# A two-helix minibinder against an IPExxxVDY family protein

## The starting design and its site

The starting design was a 67-residue minibinder with two helices, set against an IPExxxVDY family protein from Bacteroidota.

Target sequence: MAKKTLFRLEFETEYRVVGVFCPEKDYRLCWLLNSKMGYNFRRLPDFEQVSVEDKPSSFYSVFGFEIESLQRTFFLMNNRSSNGSRLFASPPGLDYLMLVKADESRFNFSDLVKKIRTLPQVTASYLLDDVLGKNKGTFLYDFELYVSQKGKIQKN

Starting binder: MKLTLEELLEQYEEHLENISEVFKRRYKKALKEGNEEEQIKLIKFYIKMKKKLARKLEKAVEEVYSQ

Co-folded model of the target and the binder:
């Protein structure tokens, strides 16, 4: 009876994904999160999505910050590229992803989502881990590569 | 909660396929661009992720036998 789901966490990536539905431009949402929620998001190099075909890459803006003492890392990524592509087409209307690495025994993701929802410019926000489907797995490994190379957060 | 060995292997294979897809897509681009530095970085990333995944599988299998 208890043996069906024991090790779901063994293969999960280190990041949880929060969807943020917000019509504001990326730098405006970044400012709102910093000024209203006390975050320290700073611009990082764009995330490059490499096409499976011989088509140009799509580039998505990324902001990030780290609370090293609590081992918490936050990224805010635009779901829309400058060329009109979407990193994730589903759920419909998704504007931003917030990727969060944190110790779940000491960090409440429901509280994070509730705080994001207090921003009047945010029309909806919720965890996307089970909503993004098959493409999530490939993306999260691609994102780990990005963090290791281009998306390093400078220590302050 | 524990997965059956079959379920565990299915999850392992899914993650391995995801790692491989990231590597192949970016490695193909690095080859087209003649970017040797990127090629080396991608190979190291590929090896690192596969080793990490293999260690997770090993630990999970050990826990199945401790039932």
């Amino acid at each position: 009876m208890a043996k069906k789901t024991l090790f779901r966490l063994e293969f999960e990536t280190e990041y949880r994904v929060v969807g943020v539905f917000c019509p504001e431009k990326d730098y405006r949402l970044c400012w709102l999160l910093n000024s209203k929620m006390g975050y320290n998001f700073r611009r990082l190099p764009d995330f490059e999505q490499v096409s499976v075909e011989d088509k140009p890459s799509s580039f998505y803006s990324v902001f990030g910050f780290e609370i090293e003492s609590l081992q918490r890392t936050f990224f805010l990524m635009n779901n829309r590229s400058s060329n009109g592509s979407r990193l994730f087409a589903s759920p419909p209307g998704l504007d931003y992803l917030m990727l969060v690495k944190a110790d779940e025994s000491r960090f409440n993701f429901s509280d994070l989502v509730k705080k994001i929802r207090t921003l009047p410019q945010v029309t909806a926000s919720y965890l996307l881990d089970d909503v993004l489907g098959k493409n999530k797995g490939t993306f999260l490994y691609d994102f780990e590569l990005y963090v290791s190379q281009k998306g390093k957060i400078q220590k302050n | 909660m524990k997965l059956t060995l079959e379920e565990l292997l299915e999850q392992y294979e899914e993650h391995l396929e995801n790692i491989s897809e990231v590597f192949k897509r970016r490695y193909k681009k690095a080859l087209k661009e003649g970017n040797e530095e990127e090629q080396i970085k991608l190979i190291k990333f590929y090896i690192k992720m596969k080793k990490k995944l293999a260690r997770k599988l090993e630990k999970a299998v050990e826990e199945v036998y401790s039932q």

Binder helix 1 ran from target Phe11, along a target helix bearing Thr138, Tyr141 and Asp142, to the target loop around Val50. Helix 2 lay against target Leu145, Tyr141, Phe11 and Phe7. All structures, and all verdicts on whether a change helped, hurt or preserved binding, came from computation rather than measurement. Each variant was compared with the baseline, the best design up to that point.

## Around target Asp142 and Leu145

M1N+R26H+A60Y was predicted to improve binding. Binder Arg26 had formed a salt bridge with target Asp142 and a hydrogen bond to the Glu48 backbone. The compact His26 instead hydrogen-bonded to Asp142, stayed against Val50 and added packing on Leu145. Binder Tyr60 met target Leu6 where alanine had met Phe7, while position 1 remained peripheral. Either ring may have helped, and all three changes entered the baseline.

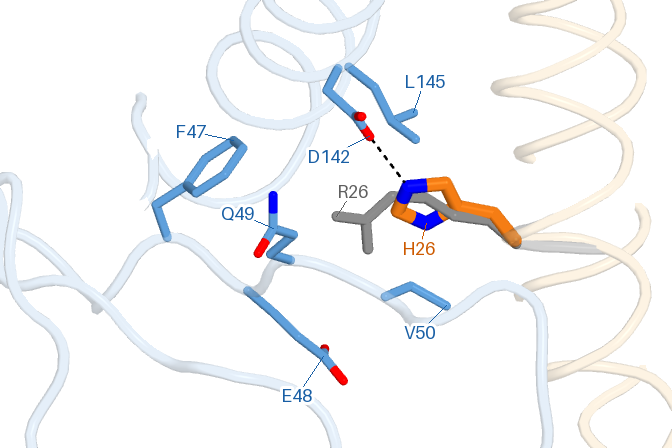
R26H near target Glu48, Val50, Asp142 and Leu145, with the old side chain gray, the new one orange and target residues blue. Only one of the repeated predictions is pictured each time, with dashes for its possible hydrogen bonds; only those that persist from model to model count as bonds in the text.

R25L+L42I+K56M made the design less likely to bind, by the model. Leucine could not keep binder Arg25's salt bridge to target Asp142 or its hydrogen bond to the Val50 backbone. Binder Ile42 lost target Leu145, and Met56 gave up a hydrogen bond to the target Glu10 backbone. Extra packing by Met56 on target Phe11 apparently did not compensate.

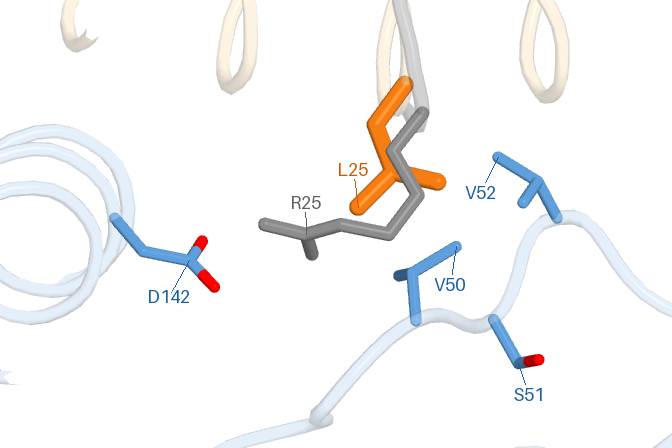
R25L beside target Val50, Ser51, Val52 and Asp142.

N18Y+I19F+F45I was predicted to impair binding. The rings at binder positions 18 and 19 reached no new partners beyond target Gly137, Thr138 and Tyr141. On helix 2, Ile45 kept target Leu145 but traded Glu144 for Gln149. Losing the broad aromatic face at 45 may have mattered.

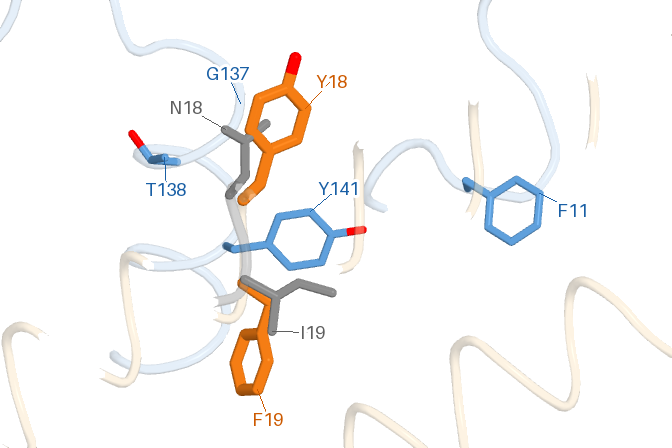
N18Y and I19F with target Gly137, Thr138 and Tyr141.

With Q11D+H26Y+Y60W, predicted binding fell sharply. Binder Tyr26 kept histidine's partners and added a bond to the target Glu48 backbone, while Trp60 still rested on target Leu6. However, binder positions 11 and 15 both lost hydrogen bonds to the target Leu9 backbone. A carboxylate probably suited position 11 poorly, so near the target's hydrophobic Leu9 and Phe11.

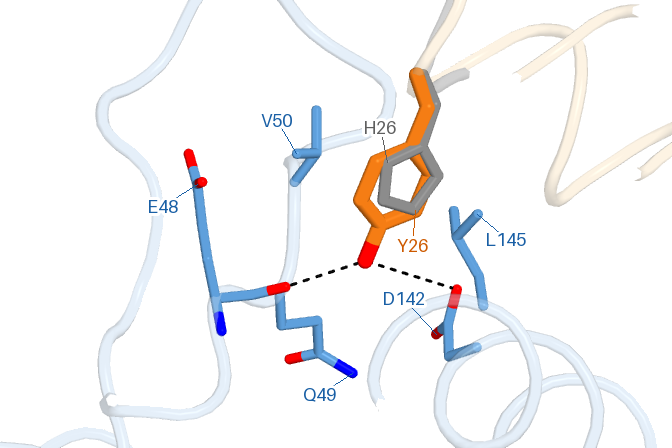
H26Y among target Glu48, Val50, Asp142 and Leu145.

K32Y+L42M+E63S lowered the modelled likelihood of binding. Tyrosine removed binder Lys32's salt bridge with target Asp54 and offered no lasting contact in return. Binder Met42 still met target Leu145, and position 63 stayed clear of the target. The lost charge pair may have contributed, as may several lost contacts with target Leu9.

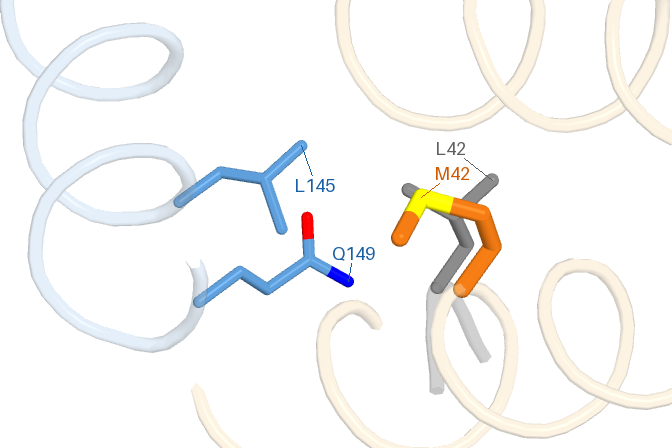
L42M next to target Leu145 and Gln149.

N1Y+R25K+K52W also left the design less likely to bind, by the model. Binder Lys25 preserved the salt bridge to target Asp142 but lost arginine's hold on the Val50–Val52 loop, suggesting that charge alone could not replace the broad guanidinium group. Binder position 52 exchanged target Phe11 for Thr13 and Tyr141, and Tyr1 remained marginal.

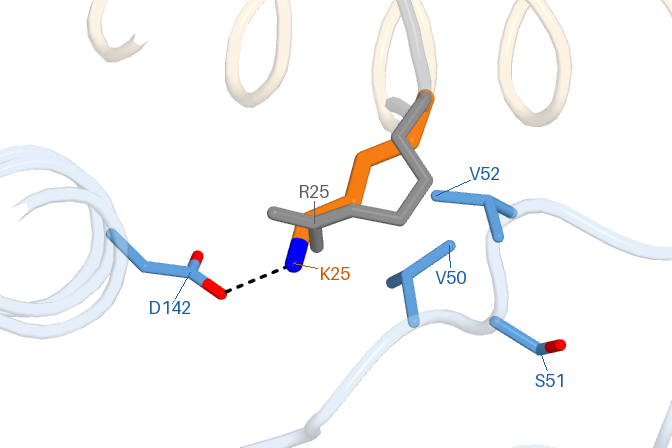
R25K between target Asp142 and the Val50–Val52 loop.

## Helix 1 along target Phe11 and Tyr141

H15F+K28R+K29Q was predicted to impair binding severely. Binder His15 had hydrogen-bonded to both target Tyr141 and the Leu9 backbone. Phenylalanine packed against Leu9 and Phe11, but its ring could make neither bond. Binder Gln29 also lost lysine's salt bridge to target Glu48, while Arg28 found no partner. Two separate polar anchors had gone together.

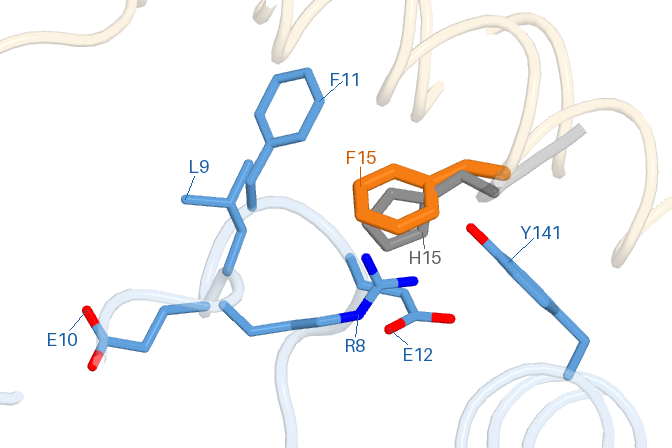
H15F with target Leu9, Phe11 and Tyr141.

Q11Y+H15Q+V22Y+E38H was far less likely to bind, by the model, and could not be placed reliably on the target. Binder residues 11, 15 and 38 had all supplied hydrogen bonds, and Val22 had nestled against target Thr138, Tyr141 and Asp142. Tyrosine may have been too large there, but no new contacts could be trusted.

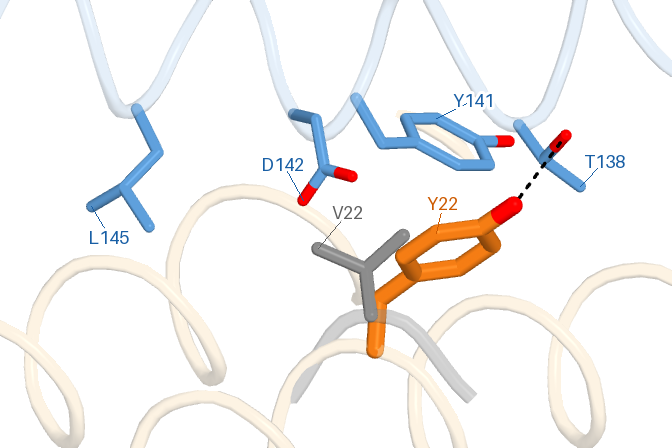
V22Y near target Thr138, Tyr141, Asp142 and Leu145.

K2R+Q11I+N18M+N35D improved predicted binding. Binder Ile11 exchanged glutamine's hydrogen bond to the target Leu9 backbone for packing on Phe11, which binder Leu8 and Tyr12 now touched too. Binder Met18 covered target Gly137, Thr138 and Tyr141 as asparagine had, but with a flexible, nonpolar chain. Positions 2 and 35 made no lasting contact. Better hydrophobic burial was a plausible cause, and all four changes were carried forward.

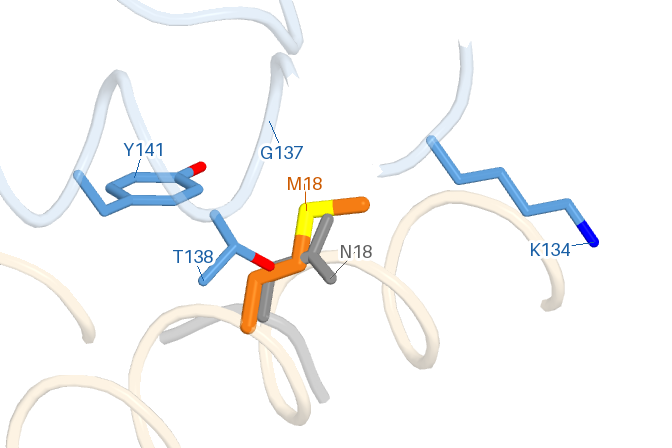
N18M over target Gly137, Thr138 and Tyr141.

E7H+E21I+K28E left predicted binding essentially unchanged, and the baseline stood. Binder His7 lost a salt bridge to target Lys4, while positions 21 and 28 had only grazed the target. These positions seemed tolerant. Binder Arg25 also lost its bonds to target Val50 and Asp142 without evident cost, a caution against leaning on any single modelled contact.

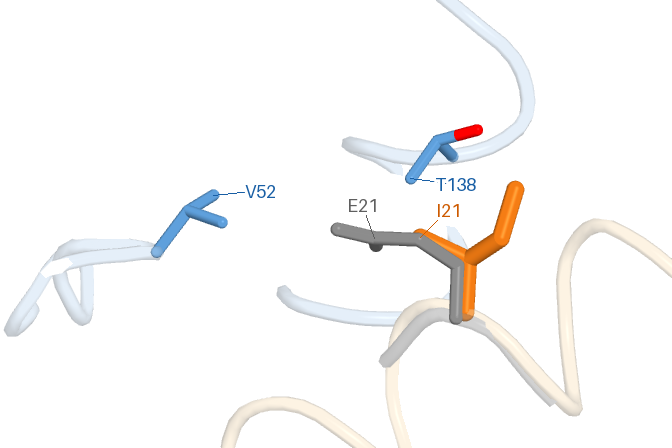
E21I near target Val52 and Thr138.

H15E+L42Y+L57A made binding much less likely, by the model. Binder Glu15 still hydrogen-bonded to target Tyr141 and paired with Arg8, but it lost histidine's ring packing and sat close to the like-charged target Glu12. Binder Ala57 largely withdrew from target Phe11, while Tyr42 kept Leu145. Repulsion and thinner cover over Phe11 were both plausible costs.

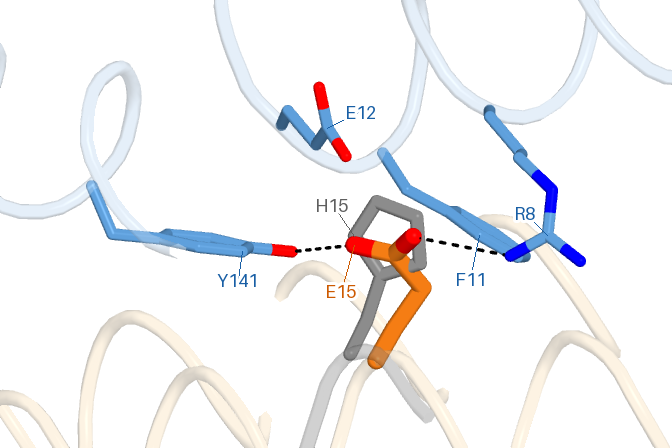
H15E among target Arg8, Phe11, Glu12 and Tyr141.

## Both faces of the target's Tyr141 helix

E14R+E38Q+F45W was predicted to improve binding. Binder Gln38 kept glutamate's hydrogen bond to target Gln149, and position 14 stayed off the target. Binder Trp45 held target Leu145 but ceded Glu144 to neighboring binder Met49, which also gained Tyr141. The larger ring may have settled this packing, or less negative charge may have suited the acidic target helix. All three changes joined the baseline.

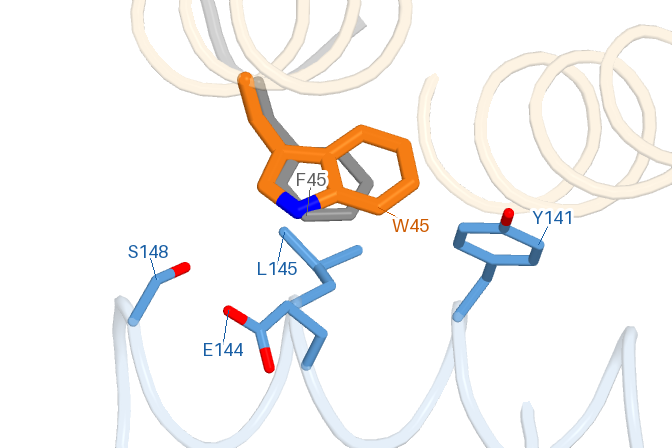
F45W beside target Tyr141, Glu144, Leu145 and Ser148.

N1M+V22N+L42Y brought a large drop in predicted binding. Binder Asn22 gained a hydrogen bond to target Asp142 but lost valine's packing on Thr138 and Tyr141, and binder Met18 also left Thr138. Binder Tyr42 added target Gln149, while Met1 stayed peripheral. One polar bond seemed a poor exchange for a snug nonpolar fit, although Tyr42 could have shared the blame.

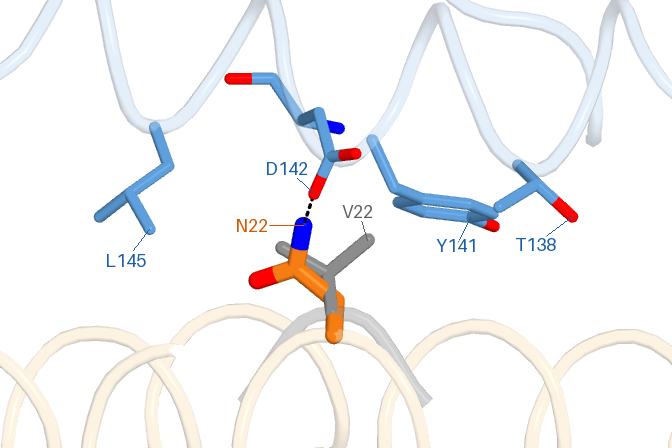
V22N against target Thr138, Tyr141 and Asp142.

E13I+K24N+M49Q was about as likely to bind as the baseline, by the model, and was not kept. Binder positions 13 and 24 made no lasting target contact. Gln49 only brushed target Tyr141 and Glu144, suggesting that methionine's packing there was dispensable.

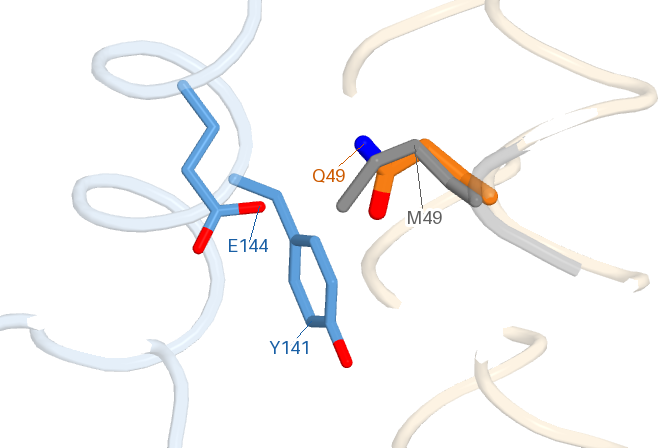
M49Q near target Tyr141 and Glu144.

E10Y+M18N+K56T impaired predicted binding. Binder Tyr10 stayed off the target, and Thr56 gained packing on target Phe7. Restoring binder Asn18 kept the same target neighbors, Gly137, Thr138 and Tyr141, so the contacts did not explain the decline. It did fit a preference for methionine at 18, though that change was never made alone.

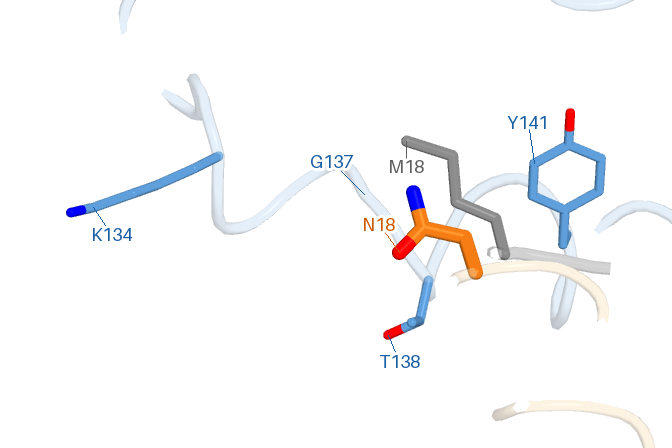
M18N over target Gly137, Thr138 and Tyr141.

## Helix 1 beside the target's Val50 loop

V22K+R25N+K28H was predicted to impair binding greatly, and its placement on the target was uncertain. It put a long, charged chain at binder Val22's close-packed site and removed the arginine linking target Asp142 to the Val50 loop. Either could have unseated the helix, whereas binder Lys28 had held no lasting contact.

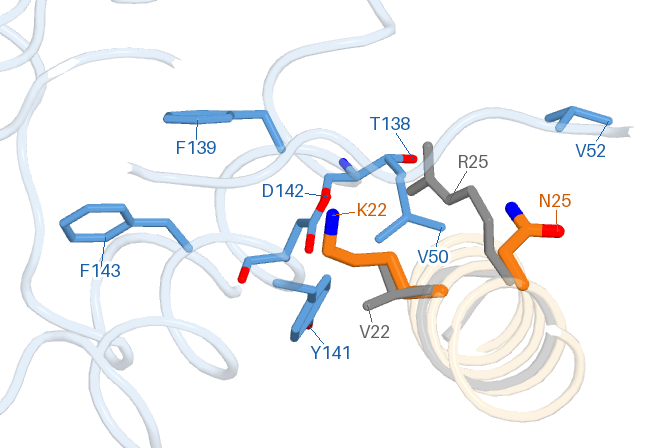
V22K and R25N, with the variant laid onto the earlier design's pose, near target Val50, Thr138, Tyr141 and Asp142.

E10V+E21A+K29R made little difference to predicted binding, so the baseline was retained. Binder Arg29 reproduced lysine's salt bridge to target Glu48 and its packing on Val50, suggesting that either long cation served. Binder Ala21 let go of target Thr138, and position 10 remained free.

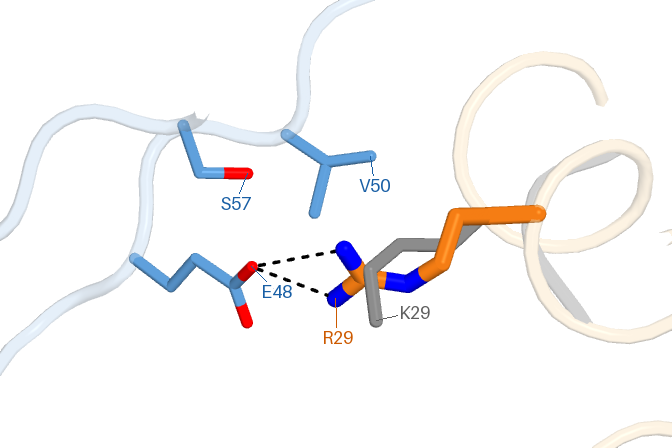
K29R beside target Glu48 and Val50.

E10R+V22S+R25Q+K29N was far less likely to bind, by the model, and the binder sat differently. Binder positions 25 and 29 lost their salt bridges to target Asp142 and Glu48, and Ser22 left the Tyr141 helix for target Arg8 and Leu9. Binder Arg10 found no partner. Removing the nonpolar fit and both charge pairs together probably released the helix.

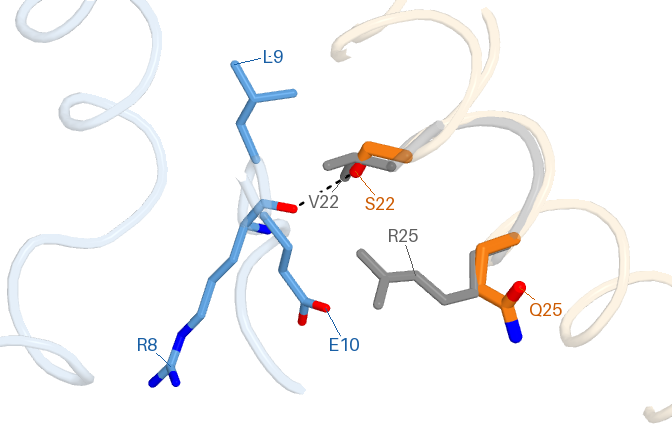
R25Q and V22S, with the old binder laid onto the new pose, near target Arg8, Leu9 and Glu10.

## The resulting interface

The best design combined M1N+R26H+A60Y, K2R+Q11I+N18M+N35D and E14R+E38Q+F45W. By the model, it was far more likely to bind than the starting design, and its interface was confidently predicted.

Final binder: NRLTLEELLEIYERHLEMISEVFKRHYKKALKEGDEEQQIKLIKWYIKMKKKLARKLEKYVEEVYSQ

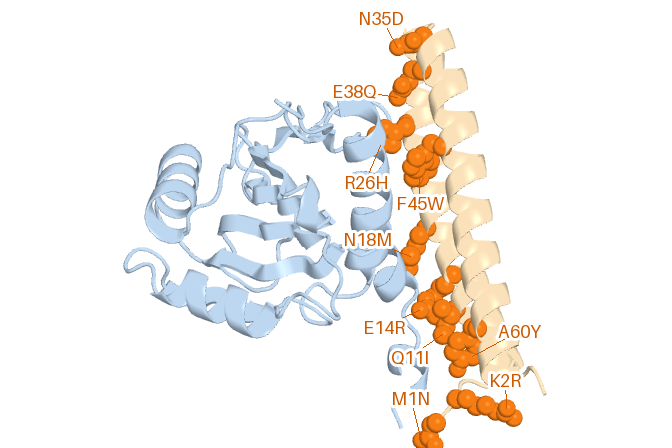
The final complex, with the target pale blue, the binder pale orange and side chains that differ from the start as orange spheres.

Because changes came in groups, each positional preference was an inference. The predictions favored a binder that gripped the target's Tyr141 helix with His15 for hydrogen bonding and ring packing, a flexible nonpolar Met18, and a small nonpolar Val22. Beside target Asp142 and Val50, they favored binder Arg25 and a compact, hydrogen-bonding His26, with lysine or arginine at 29 facing target Glu48 and Lys32 facing Asp54. Binder Leu42 and an aromatic residue at 45 covered target Leu145, while Ile11 and Tyr60 finished against target Phe7.

Binder positions 10, 13, 21, 24, 28 and 49 appeared more forgiving. The predictions argued against polar or bulky residues at 22, acids at 11 or 15, stripping positive charge from 29 or 32, and replacing His15, Arg25 or Leu42.